# Side-chain variants of a nanobody against pig triokinase/FMN cyclase

A surface that mixes hydrocarbon, exposed backbone and charge poses a chemical problem: a binder must shield the nonpolar parts from water without leaving the polar parts unpaired. This site on triokinase/FMN cyclase (TKFC) from Sus scrofa presented such a mixture, with leucine-bearing helices beside glycine-rich loops and charged residues. The binder was a nanobody (VHH) of 118 residues. All structures and outcomes were computed, and none rested on a binding measurement.

Target sequence: KQMVRVLERVCTTLLGLEDQLNALDRAAGDGDCGTTHSRAARAIQGWLKESPPPASPAQLLSKLSLLLLEKMGGSSGALYGLFLTAAAQPLKAKTDLAAWSAAMDAGLEAMQKYGKAAPGDRTMLDSLWAAGQELQAWKSPGANLLPVLTKALLENAEAAAEATKNMEAGAGRASYISSARLDQPDPGAVAAAAILRAILE

Starting nanobody: QLQLVESGGGLVQPGGSLRLSCEASGFTFSDYAMGWYRQAPGKQRELVAQIYSSGATIYADSVKGRFTISRDNAKNTVYLQMNSLRPEDTAIYYCAATGYTKGSKDYWGKGTPVTVSS

A model of the two together, with the target as the first chain:
Amino acid sequence: KQMVRVLERVCTTLLGLEDQLNALDRAAGDGDCGTTHSRAARAIQGWLKESPPPASPAQLLSKLSLLLLEKMGGSSGALYGLFLTAAAQPLKAKTDLAAWSAAMDAGLEAMQKYGKAAPGDRTMLDSLWAAGQELQAWKSPGANLLPVLTKALLENAEAAAEATKNMEAGAGRASYISSARLDQPDPGAVAAAAILRAILE
Amino acid sequence: QLQLVESGGGLVQPGGSLRLSCEASGFTFSDYAMGWYRQAPGKQRELVAQIYSSGATIYADSVKGRFTISRDNAKNTVYLQMNSLRPEDTAIYYCAATGYTKGSKDYWGKGTPVTVSS
């Protein structure tokens, strides 16, 4: 029941961001990032109307991977799928904070190793990486520290998404970069940070 | 140029087995997620199985435990081993490749028909 509320909140968030994400995507892409994420959100909503989500986090992430690949498509769908299937593995036995940290690490490693994404490439990885770095920095926190960890994780992910507006300025030793290209964050990174906030609020 | 060629489809009795192959050419195969989709007459195309470049797999619930996807990166080939086939598995099966980088195109094969009938 709480999982259904979280998933619905994620879907509502993505549907609300459609126009903004499309606008950001037009700066360096096809202008469809918002539309693509809305398609994923609607697929998840449709699934929830027909079935309760699996109680197991590992099974949930695997099912979401299948839905995103099938309905979202493209490189975004493939990257989310790669992340989710890898993240599901550490969650098969345990679902404590250490297992979720391991899930984040596994997902990030898969995206980097197999998806050829790296921090600084102006992608959704930038936000997810920042969240993972914050989660790693907190060793064995008690339950009373979770609100502090959550706040720090979200702030770090959101700052990293914003910082993608600057990411082509220092690469390749170029003497200048178009200000339009430098003034807007990557829509995939923005979407990833928004998803994390919807999950953790 | 990227090409995907499926083979191995045909007519089979219920309870039988088939092994589909999809041979890819013209790109770095290990950089792509590979999948099998199917479309039955009058129905929407659905994902059957996916294998990521990491080796991780995912299956539709309707085929879990009966179908196995695998890849051989040295041969640029993805396989779908289909066991315990049922009439509802009748469809055209398509191989698909999805790249992970922004701007990568999805590639589809032309499909190979599978009919499960007495």

Residues were numbered sequentially along each chain, without an antibody numbering scheme. In the starting model, the binder's framework and second complementarity-determining region (CDR2) lay against the target helices. CDR3 reached both helices and loops, and CDR1 formed a salt bridge with target K116. Each variant was made from the running best, initially the starting nanobody.

## S54Q

S54Q lengthened a polar CDR2 side chain that rested against target Y114. Set against the running best, the variant was predicted to be a roughly equivalent binder and was not kept. Glutamine touched the same tyrosine, while gains and losses elsewhere may have offset each other.

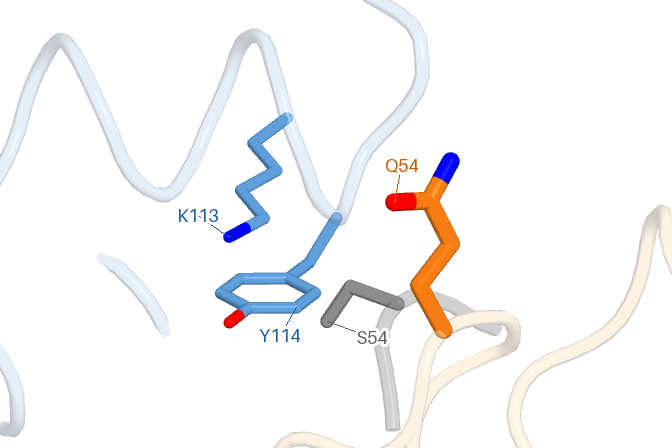
S54Q near target K113 and Y114 (blue), with the old side chain in gray, the new one in orange and the old binder laid onto the new pose. Dashes in these pictures mark polar contacts in a single prediction; the discussion ignores those that don't recur across predictions.

## Q50I

Q50I replaced a CDR2 glutamine that lay against target L69. Applied to the running best, the edit favored binding in the model and was carried forward. Isoleucine contacted both L66 and L69 of the target. A hydrocarbon side chain probably suited these leucines better than an amide, to which their side chains could offer no hydrogen bonds.

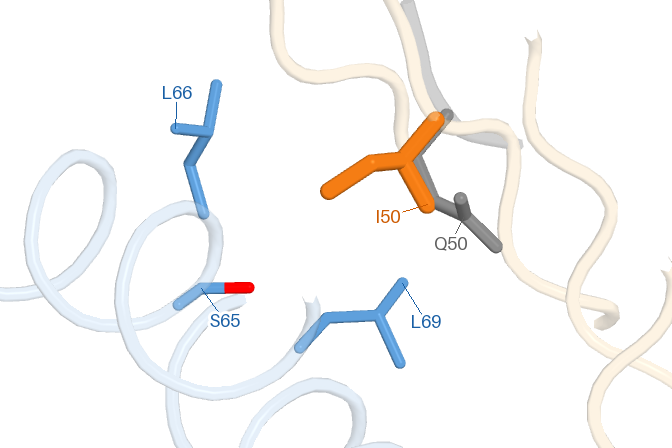
Q50I beside target S65, L66 and L69.

## A56T

A56T added a hydroxyl and a methyl group to a CDR2 alanine that touched target T85. The edit was expected to weaken the complex, so alanine stayed. Threonine still reached only T85, suggesting that it brought polarity and branching close to the backbone without a compensating contact.

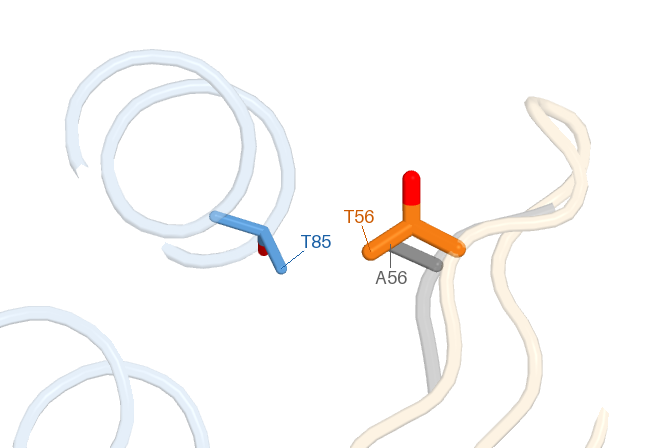
A56T beside target T85.

## A56Y

A56Y placed an aromatic ring at the same position, where alanine had met only target T85. The prediction was that the edit strengthened binding, and it joined Q50I in the running best. Tyrosine spanned target L82, T85 and Y114, so the gain plausibly came from covering surface that neither alanine nor threonine reached. Elsewhere, binder S30, Y37 and Q44 gained hydrogen bonds, while binder Y52 and I58 lost some packing.

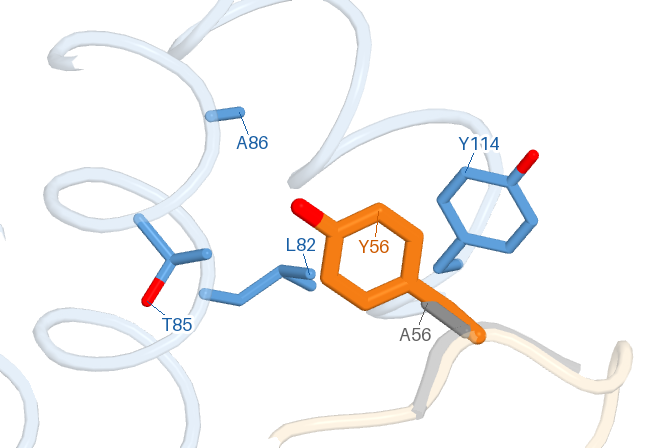
A56Y among target L82, T85, A86 and Y114, with the old binder laid onto the new pose.

## I58T

I58T put a smaller, more polar residue in place of a CDR2 isoleucine that contacted target L69 and T85. The variant was modelled as binding about as well as the running best, which stayed unchanged. Threonine touched target S62 instead. Binder L47 and Y52 regained packing, perhaps balancing the loss of polar contacts with target K116 and L69.

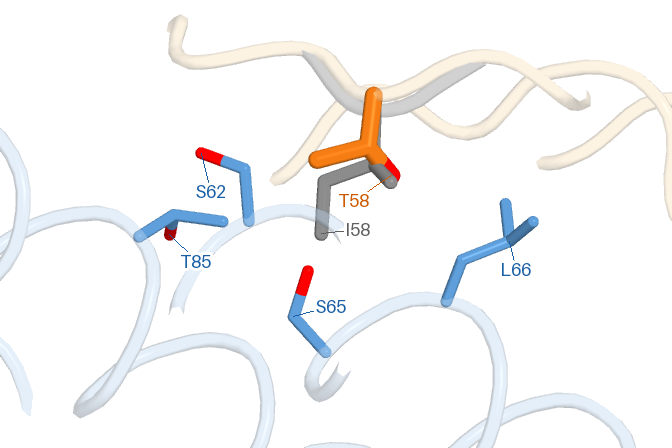
I58T near target S62, S65, L66 and T85, with the old binder superimposed on the new pose.

## I50W

I50W introduced the largest aromatic side chain where the CDR2 isoleucine now touched only target L69. The edit was computed to disfavor binding and was dropped. Tryptophan met the same leucine, but binder Y56 lost contact with target T85. The indole may have been too bulky to fit without disturbing its neighbors, despite new contacts between CDR3 and target G172.

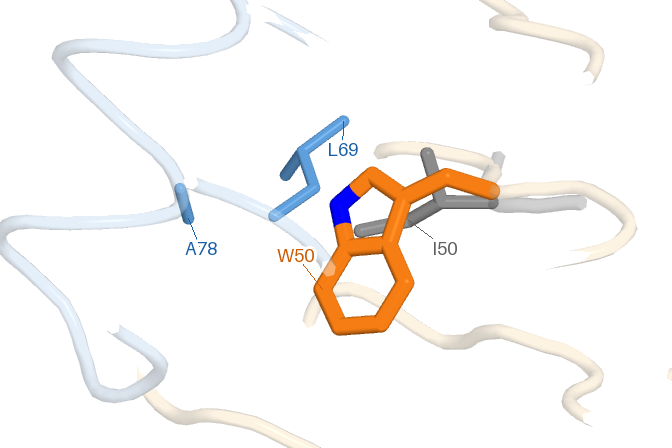
I50W beside target L69 and A78.

## I50M

I50M exchanged that branched isoleucine, still against target L69, for a flexible, unbranched side chain. The edit was expected to leave the complex about as stable, and isoleucine was retained. Methionine only grazed L69, and the contacts did not clearly explain why this cost so little.

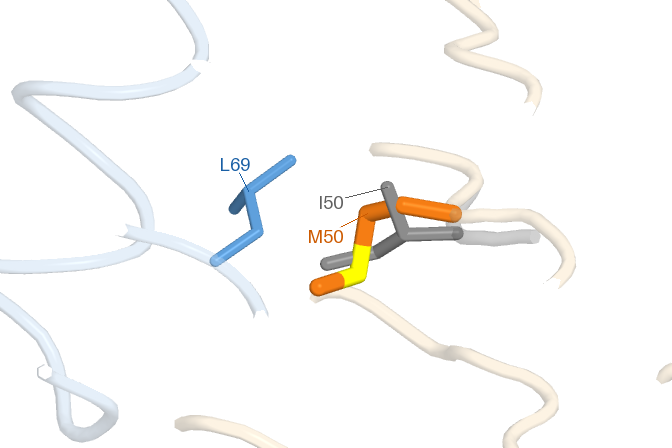
I50M beside target L69.

## I50F

I50F presented a phenyl ring to target L69 in place of the isoleucine. The prediction was a slight strengthening of binding, and the variant became the running best. Phenylalanine kept the L69 contact and also reached target A78, while binder T101 gained contacts with target S75 and G172. Taken together, the variants at position 50 suggested a nonpolar space that accommodated one ring better than two fused rings.

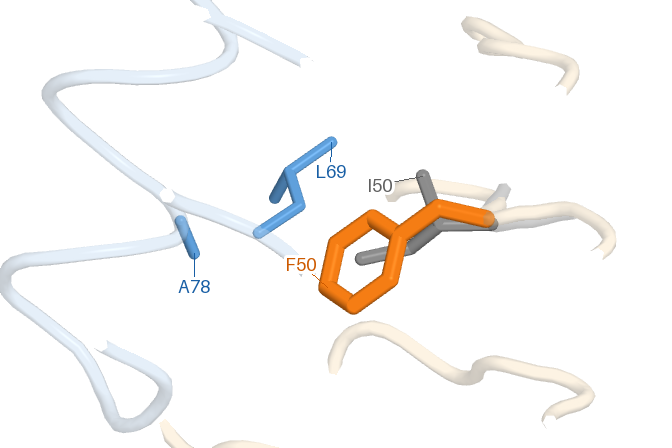
I50F beside target L69 and A78.

## I58Y

I58Y placed a large aromatic side chain where the CDR2 isoleucine lay against target L69 and T85. Set against the running best, the variant was predicted to be a far weaker binder and was discarded. No reliable model of the complex emerged, so new contacts could not be assigned. Since the smaller threonine had been tolerated, crowding was a possible cause.

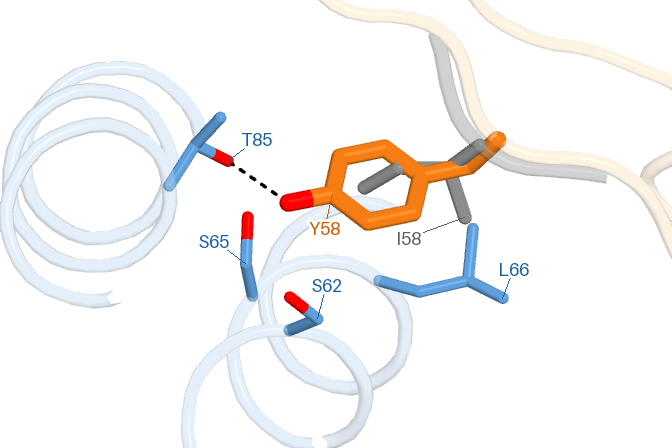
I58Y near target S62, S65, L66 and T85, with the old binder laid onto the uncertain new pose.

## T101M

T101M altered a CDR3 threonine that touched target G172 and R173 and formed a backbone hydrogen bond with target S75. The edit was essentially neutral for modelled binding and was not carried forward. Methionine retained only the R173 contact, and binder S30 and D31 lost their polar links to target K116. The contacts did not explain why these losses were tolerated.

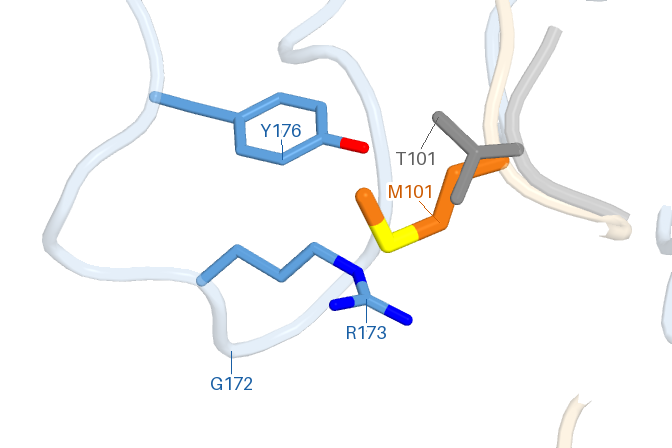
T101M near target G172, R173 and Y176.

## T101P

T101P replaced the same threonine, with its contacts to target S75, G172 and R173, by a residue whose ring constrains the backbone. The edit was expected to strengthen the complex slightly and was kept. Proline lay against target L79 and K116 instead, while binder Y100 gained contact with target S75 and binder K102 with target T123. Unlike threonine or methionine, proline may have held CDR3 in a shape suited to the site.

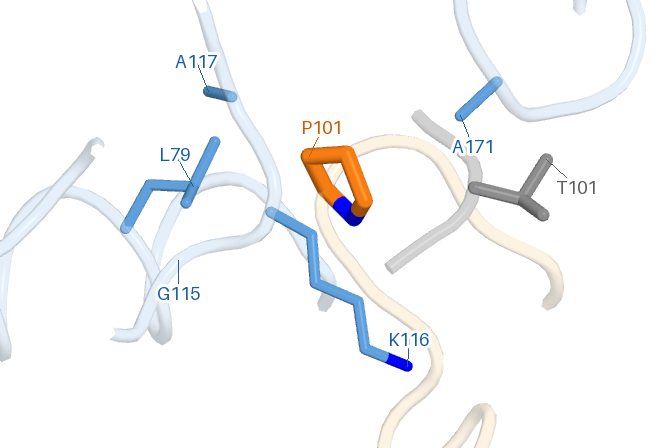
T101P among target L79, G115, K116, A117 and A171, with the old binder superimposed on the new pose.

## K102L

K102L removed a positive charge from CDR3. The lysine had formed a salt bridge with target D186, touched target T123, A171 and G172, and hydrogen-bonded to the backbone of target R122, close to that arginine's like charge. Binding was predicted to remain about the same, and lysine stayed. Leucine contacted target G172, R173 and Y176, and binder K105 gained a salt bridge with target D32. These contacts and the relief of repulsion may have compensated for the lost interactions.

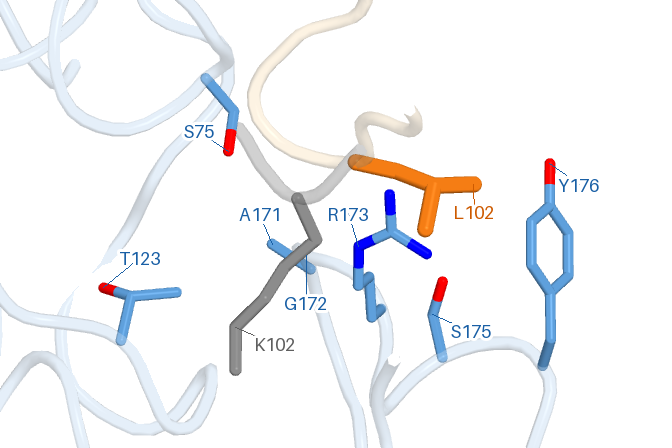
K102L among target S75, T123, A171, G172, R173, S175 and Y176.

## D106N

D106N neutralized a CDR3 aspartate that hydrogen-bonded to the backbone of target G74. The variant was computed to be about equivalent to the running best and was not adopted. Asparagine preserved the bond, which suggested that this contact did not require a negative charge.

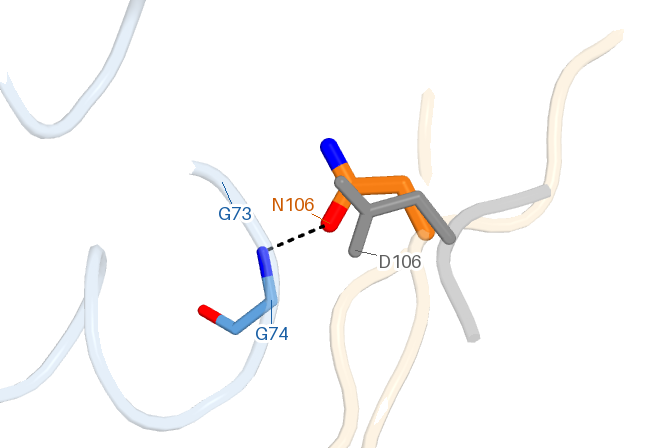
D106N beside target G73 and G74.

## S30Q

S30Q lengthened a CDR1 serine that formed a backbone hydrogen bond with target K116. Applied to the running best, the edit had little effect on predicted binding, and serine was retained. Glutamine made the same bond, consistent with an interaction that did not depend on the side chain. Salt bridges from binder D31 and D61 disappeared without evident cost.

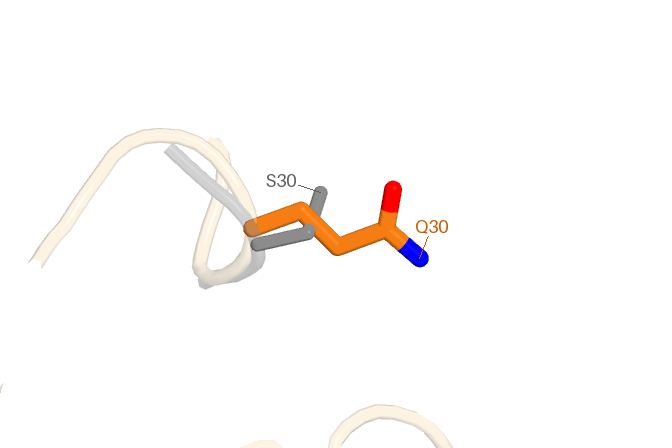
S30Q, with no target residue close enough to be drawn.

## Q50F/A56Y/T101P

The best design overall carried Q50F/A56Y/T101P and was predicted to bind far better than the starting nanobody, with a confidently modelled interface.

Final nanobody: QLQLVESGGGLVQPGGSLRLSCEASGFTFSDYAMGWYRQAPGKQRELVAFIYSSGYTIYADSVKGRFTISRDNAKNTVYLQMNSLRPEDTAIYYCAATGYPKGSKDYWGKGTPVTVSS

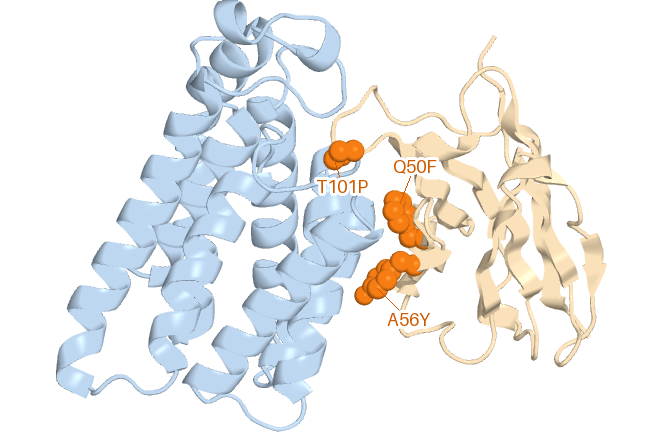
The final complex, with the target in pale blue, the binder in pale orange and the Q50F/A56Y/T101P side chains as orange spheres.

## What the predictions favored

The clearest predicted gains came from covering the target's helical face with CDR2. The models favored a nonpolar residue at binder position 50, with phenylalanine against target L69 and A78 slightly ahead of isoleucine, and a tyrosine at position 56 spanning target L82, T85 and Y114. In CDR3, proline at position 101 added a small benefit beside target L79 and K116. Binder L47, Y52 and Y100 also supplied packing and hydrogen bonds, although they were never varied.

The polar contacts were more permissive. Binder positions 30, 54, 102 and 106 each accepted the one alternative tried, and several variants lost salt bridges with little predicted effect. The predictions argued against glutamine or tryptophan at position 50, threonine at 56 and especially tyrosine at 58, where the more compact isoleucine or threonine sufficed. They favored aromatic rings where these reached additional target surface, and smaller side chains where room appeared limited.